The target is a response regulator from Bacteroidia, or possibly one domain of it. The site combines helical residues, many of them hydrophobic, with nearby loops and one strand residue. The binder is a nanobody, numbered sequentially rather than by an antibody scheme.

Target sequence: MADENNTLLYVDDESINLMLFDKLFSKNYNVITAESGFKALDLMQKHPEIKLIFSDMKMPEMNGIEFIKKAQQQYSDKCYYIISGYEINDEIDEALTKGLISDYFKKPFNMVELNNAIQKNLEQ

Starting binder: QVQLVESGGGLVQAGGSLRLSCAASGRTSGIFIMGWFRQAPGKEREIVGAIILGMSAVYYADSVRGRVTISRDYAQNTVYLQMNSLKPEDTAVYYCAATADDDVDGLEEPGGYDYWGQGTQVTVSS

Structure prediction before any mutation:
């Protein structure tokens, strides 16, 4: 089967969140999930068709921005997003300004708004 | 058993704002989705919006999109519905609902919810 331009990676250390994201978005997208930044980097090597990456900010050992910095070193042609339950901080602000991430979604995130961001990116 | 108590309803002028609260008590640890519904006179109960508590995702019905925000207070087991730019057609009894079912496909349907509050009246005058 030819690869589609609609493969998403979701990274979150809580297994329930991985299951929910998959359930919410698998109807329209090919969803790959990872339980850590380390696992996500492994999956990105195996799945070059991944186009958009969403990562939770707070994760053990490697937070979302740290993960994205590492991923950008090898996969700079992909689009990266942060989802966080906490106030925006200097780290996220700097990442936005430098173009390291395309956008940031504060929890509780709007399902329609996030889907619209995915659709807008896939049109490019 | 879960009990839901809405508060914050009342009379407000068109263009105004109200914040509704839904306090959950009882065996709340299994609650997965909380929804806000409304029922205008002579109409069926309809979704306003819902929040999936595990991943903190929200859904809003088209009729209120851009005018409402759902948020939660984790410490108080409370979900809020902030309503802005209110119109006379927003007049209704507003209900809080909850379910332990993780089937998100049913979040817009009243039948997908196991627990309901008694409702709070919102009246928007011109």
């Amino acid at each position: 089967m030819a690869d589609e331009n609609n493969t998403l990676l979701y990274v979150d250390d809580e297994s329930i969140n991985l299951m929910l994201f998959d359930k919410l978005f698998s109807k329209n997208y090919n969803v790959i999930t990872a339980e850590s930044g380390f696992k996500a980097l492994d999956l990105m090597q195996k799945h070059p068709e991944i186009k958009l990456i969403f990562s939770d900010m707070k994760m053990p050992e490697m937070n979302g921005i740290e993960f994205i910095k590492k991923a950008q070193q090898q996969y700079s042609d992909k689009c990266y997003y942060i989802i966080s339950g906490y106030e925006i901080n200097d780290e996220i602000d700097e990442a936005l300004t430098k173009g390291l991430i395309s956008d940031y979604f504060k929890k509780p995130f709007n399902m329609v708004e996030l889907n619209n961001a995915i659709q807008k990116n896939l049109e490019q | 058993q879960v009990q839901l108590v809405e508060s914050g309803g009342g009379l407000v002028q068109a263009g105004g704002s109200l914040r509704l609260s839904c306090a959950a008590s009882g065996r709340t640890s299994g609650i997965f989705i909380m929804g806000w519904f409304r029922q205008a006179p002579g109409k069926e109960r309809e979704i306003v919006g819902a929040i999936i508590l595990g991943m903190s995702a929200v859904y809003y019905a088209d009729s209120v999109r851009g005018r409402v925000t759902i948020s939660r207070d984790y410490a108080q087991n409370t979900v809020y519905l902030q309503m802005n730019s209110l119109k006379p057609e927003d007049t209704a009894v507003y209900y809080c609902a909850a379910t332990a079912d993780d089937d998100v496909d049913g979040l817009e349907e009243p039948g997908g919810y196991d627990y309901w509050g008694q409702g709070t009246q919102v009246t928007v005058s011109s």

All structures and mutation effects here are computed predictions, not measurements. Each step mutates the parent, the best binder so far, and is compared with it.

The binder's CDR2 residue Met55 rests against target Asn17, Leu20, Phe21 and Phe109. Is Met55→Leu bad news for predicted binding? No, it is very good news, and the variant becomes the parent. Leucine keeps all four partners and adds target Tyr10, while binder Tyr59 and Asp102 reach target Met111 and Met19. A branched, less flexible side chain probably fits this largely hydrophobic pocket more snugly.

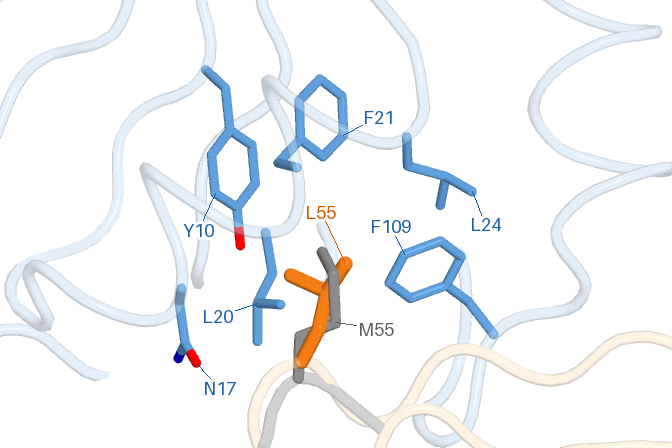
Met55→Leu, with the old side chain gray, the new one orange, and target residues including Tyr10, Leu20, Phe21 and Phe109 blue. Only one of the repeated predictions is pictured each time, with dashes for its possible hydrogen bonds; the description keeps to bonds found in a majority of the models.

Binder Val58, in CDR2, touches target Pro108 and Asn110 and forms backbone hydrogen bonds with Phe109 and Met111. Is it true that Val58→Phe binds more poorly in the model? Yes, far more poorly. No reliable pose emerges, so we can only infer that the ring disturbs a backbone pairing that suits strand-favoring valine.

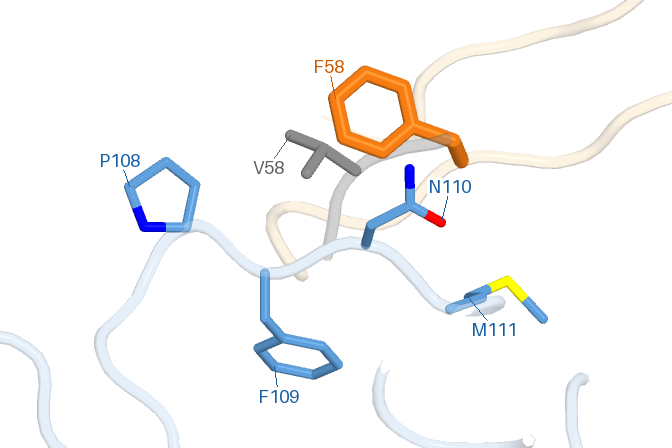
Val58→Phe beside target Pro108, Phe109, Asn110 and Met111.

Binder Leu55 sits among target Tyr10, Asn17, Leu20, Phe21 and Phe109. Does Leu55→Phe gain or lose predicted affinity? It loses a great deal. The model cannot place the binder with confidence; the pocket may be too tight for a rigid ring.

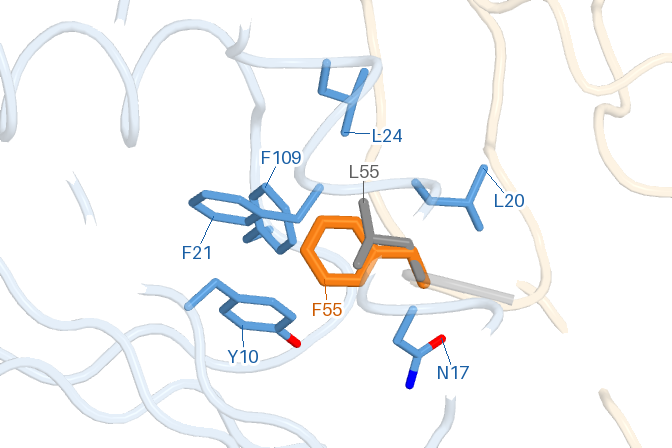
Leu55→Phe near target Tyr10, Leu20, Phe21 and Phe109.

Ile52, in the binder's CDR2, lies against target Leu20, Leu24 and Met111. Would Ile52→Phe harm modelled binding? Yes, severely. The ring retains Leu24 and Met111 but loses Leu20, and binder Phe32 and Tyr59 lose their contacts with target Leu20 and Met111. Extra bulk seems to pry neighboring surfaces apart.

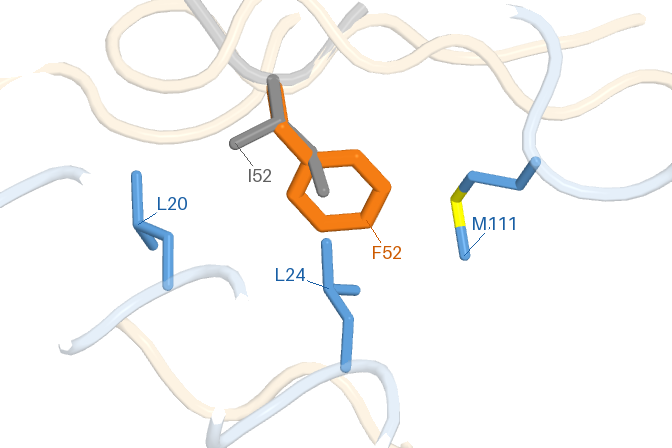
Ile52→Phe with target Leu20, Leu24 and Met111.

The binder's CDR2 residue Ser56 touches target Lys107 and Pro108, and its backbone hydrogen-bonds to Phe109. Should we expect Ser56→Thr to bind more weakly than the parent? Yes, the prediction is worse. The hydrogen bond and Pro108 contact survive, but Lys107 is lost. A branch so near the backbone may sit awkwardly here.

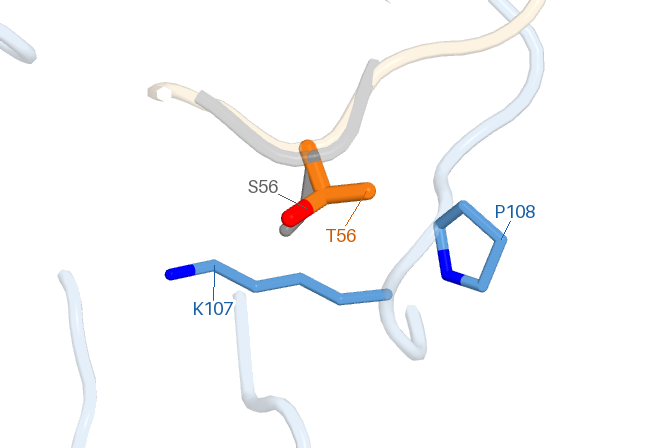
Ser56→Thr next to target Lys107 and Pro108.

Binder Gly54, in CDR2, only grazes target Asn17. Does predicted affinity rise or fall with Gly54→Ala? It rises, and this variant becomes the parent. The added methyl meets target Ile16, plausibly burying a little hydrophobic surface while steadying the loop.

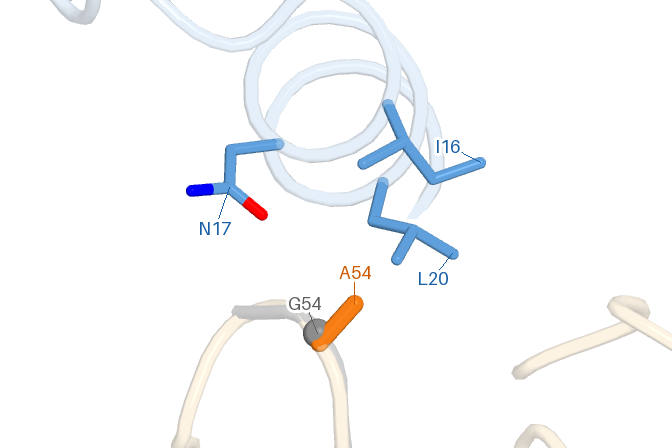
Gly54→Ala with target Ile16, Asn17 and Leu20.

Binder Ser56 lies along target Lys107, Pro108 and Phe109. Is Ser56→Phe bad news for computed binding? Yes, very bad news. The ring keeps the backbone bond and touches target Tyr10, Asn17, Leu20, Phe21, Leu24, Lys107 and Phe109, but binder Leu55 loses Asn17, Leu20 and Phe21. The newcomer apparently evicts leucine from its pocket, so a well-connected side chain can still make a poorer interface.

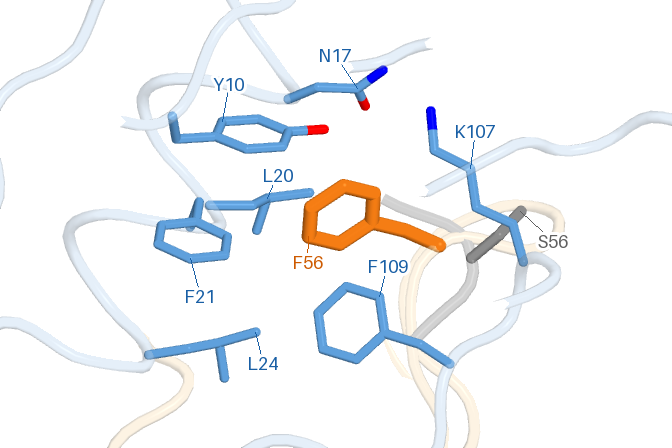
Ser56→Phe among target Tyr10, Leu20, Phe21, Lys107 and Phe109.

Binder Ile52 spans target Leu20, Leu24 and Met111. Is it true that Ile52→Val weakens predicted binding? No, binding is comparable, and the parent stays. Valine gives up Leu24 but holds Leu20 and Met111, suggesting that a smaller branched side chain suffices.

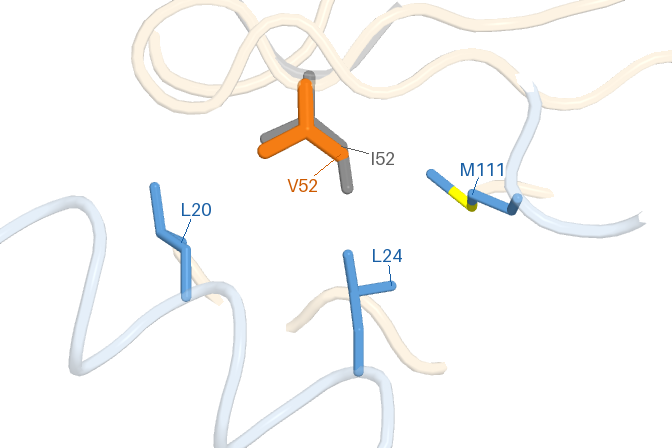
Ile52→Val with target Leu20, Leu24 and Met111.

Binder Leu55 reaches target Tyr10 as well as Asn17, Leu20, Phe21 and Phe109. Does Leu55→Ile gain or lose affinity in the model? It loses affinity. Isoleucine misses Tyr10, and binder Ile52 slips off target Met111. The two side chains are isomers, so the position of the branch probably matters.

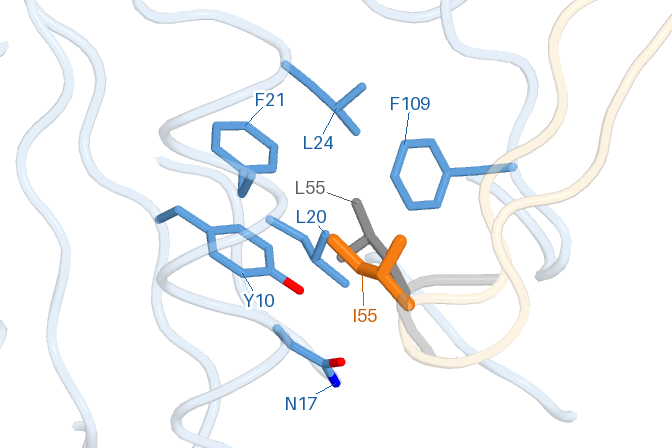
Leu55→Ile near target Tyr10, Leu20, Phe21 and Phe109.

Binder Ser56 borders target Lys107 and Pro108, while the binder's own Leu107, in CDR3, touches target Met111. Would Ser56→Gln + Leu107→Phe hurt predicted binding? No, it helps, and both mutations enter the parent. Each new residue keeps its predecessor's partners, including the backbone bond to target Phe109. The contacts neither explain the gain nor show which mutation supplies it.

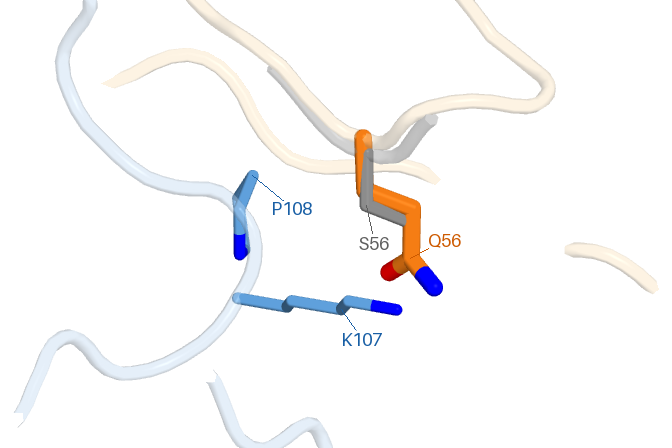
Ser56→Gln, one of the paired mutations, beside target Lys107 and Pro108.

Binder Ile33, in CDR1, makes no consistent contact with the target. Is Ile33→Val expected to bind more poorly? No, it is predicted to bind more strongly, and it is carried forward. Valine also stays clear of the target, but binder Val104 gains target Leu20 and binder Phe107 gains target Leu24. Meanwhile, target Lys23 loses its contact with Val104 and its salt bridge to binder Asp102, and binder Tyr59 leaves target Met111. The smaller residue may let CDR3 settle onto the hydrophobic surface.

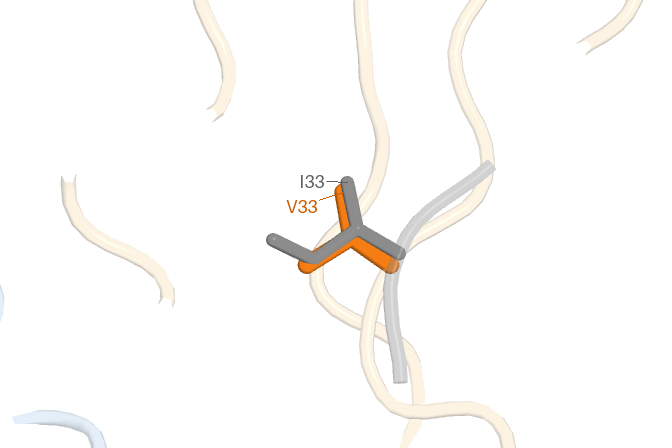
Ile33→Val, with no target residue near enough to be drawn.

Val104, in the binder's CDR3, now covers target Leu20 and Leu24. Which way does Val104→Glu move predicted affinity? Sharply down. Glutamate finds no lasting partner, and binder Phe32 and Asp102 lose target Leu20 and Met19, although binder Tyr59 and Tyr60 gain contacts. A charge is probably unwelcome against these leucines.

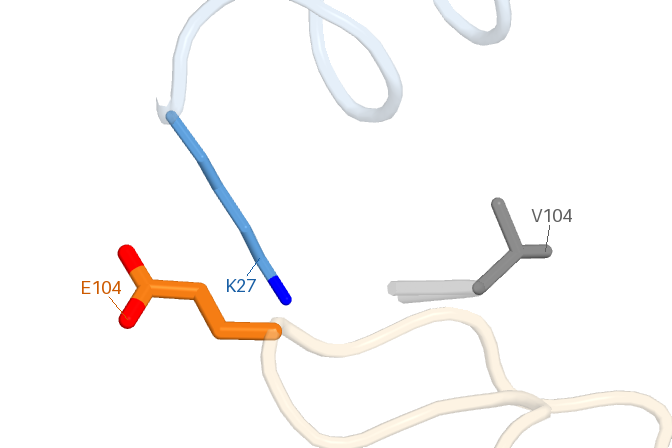
Val104→Glu near target Lys27, with the old binder laid onto the new pose.

In CDR3, binder Asp102 touches target Met19, and binder Phe107 touches target Leu24 and Met111. Is Asp102→Ser + Phe107→Leu bad news for modelled binding? Yes, so the parent stays. Serine keeps Met19, but leucine holds only Met111, and binder Val104 trades target Leu20 for Lys23. A salt bridge appears between binder Asp105 and target Lys27. Reduced hydrophobic packing may be the cause, though neither mutation can be blamed alone.

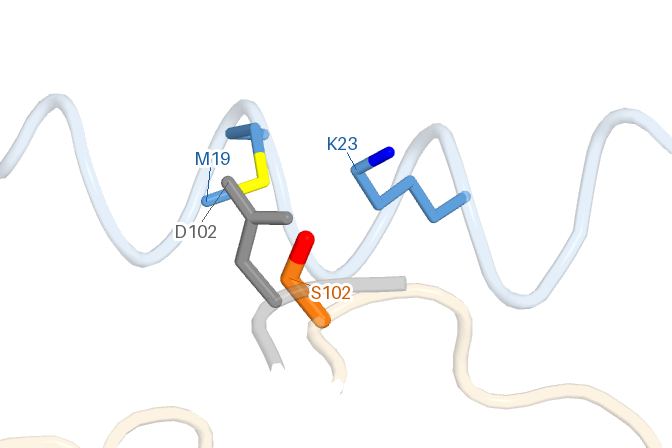
Asp102→Ser, one of the paired mutations, with target Met19 and Lys23.

Binder Phe107 bridges target Leu24 and Met111. Is it true that Phe107→Trp binds less well in the prediction? Yes. Tryptophan keeps only Met111, and binder Phe32 loses target Leu20, while binder Asp102 and Val104 pick up target Lys23. The larger ring seems unable to sit against both partners.

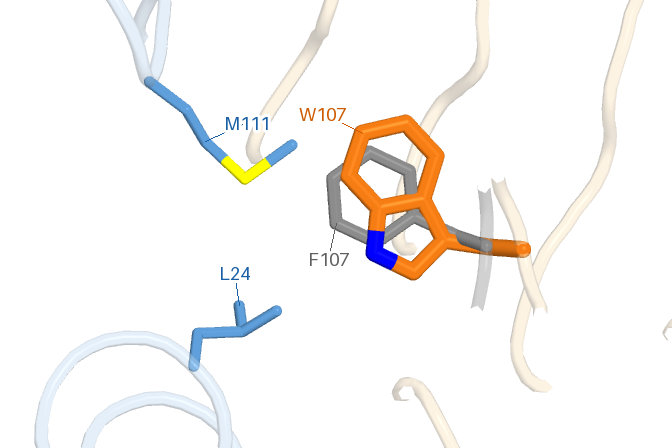
Phe107→Trp with target Leu24 and Met111.

Binder Ala57, in CDR2, nestles against target Phe109 and Met111, while Asp103, in CDR3, just brushes target Lys23. Does Ala57→Val + Asp103→Asn gain or lose computed affinity? It loses heavily. Both positions keep their partners, and binder Asp102 even gains a salt bridge and a hydrogen bond to Lys23. The contacts do not explain the drop; crowding at position 57 is possible, but neither mutation is tested alone.

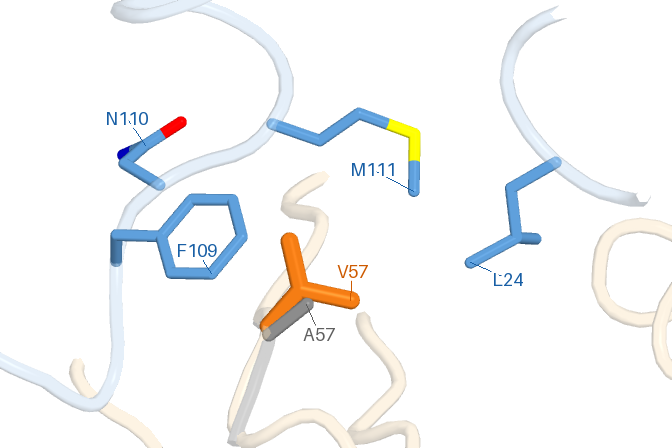
Ala57→Val, one of the paired mutations, near target Leu24, Phe109, Asn110 and Met111.

The best design carries Ile33→Val + Gly54→Ala + Leu55 in place of methionine + Ser56→Gln + Leu107→Phe. It is predicted to bind far better than the starting binder, with a confidently modelled interface.

Final binder: QVQLVESGGGLVQAGGSLRLSCAASGRTSGIFVMGWFRQAPGKEREIVGAIILALQAVYYADSVRGRVTISRDYAQNTVYLQMNSLKPEDTAVYYCAATADDDVDGFEEPGGYDYWGQGTQVTVSS

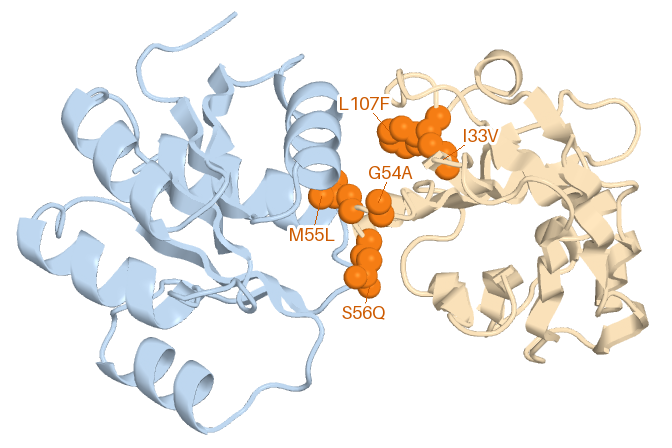
The final complex, with the target pale blue, the binder pale orange and the mutated side chains as orange spheres.

For this target, the predictions favor closely fitted hydrophobic side chains around a backbone pairing. In CDR2, they favor leucine at binder position 55 for the pocket of target Tyr10, Leu20, Phe21 and Phe109, alanine at 54 against target Ile16, and isoleucine or valine at 52. Binder positions 56 to 58 pair with the backbone of target Phe109 and Met111. The best design has unbranched glutamine, small alanine and valine there, though glutamine's own contribution is unresolved.

Elsewhere, the predictions favor binder Val104 and Phe107 covering target Leu20, Leu24 and Met111, apparently helped by Val33, with binder Phe32 on target Ile16 and Leu20. They disfavor phenylalanine at binder positions 52, 55, 56 and 58, isoleucine at 55, threonine at 56, glutamate at 104 and tryptophan at 107. Salt bridges to target Lys23 and Lys27 appear dispensable, and are no reason to give up hydrophobic fit.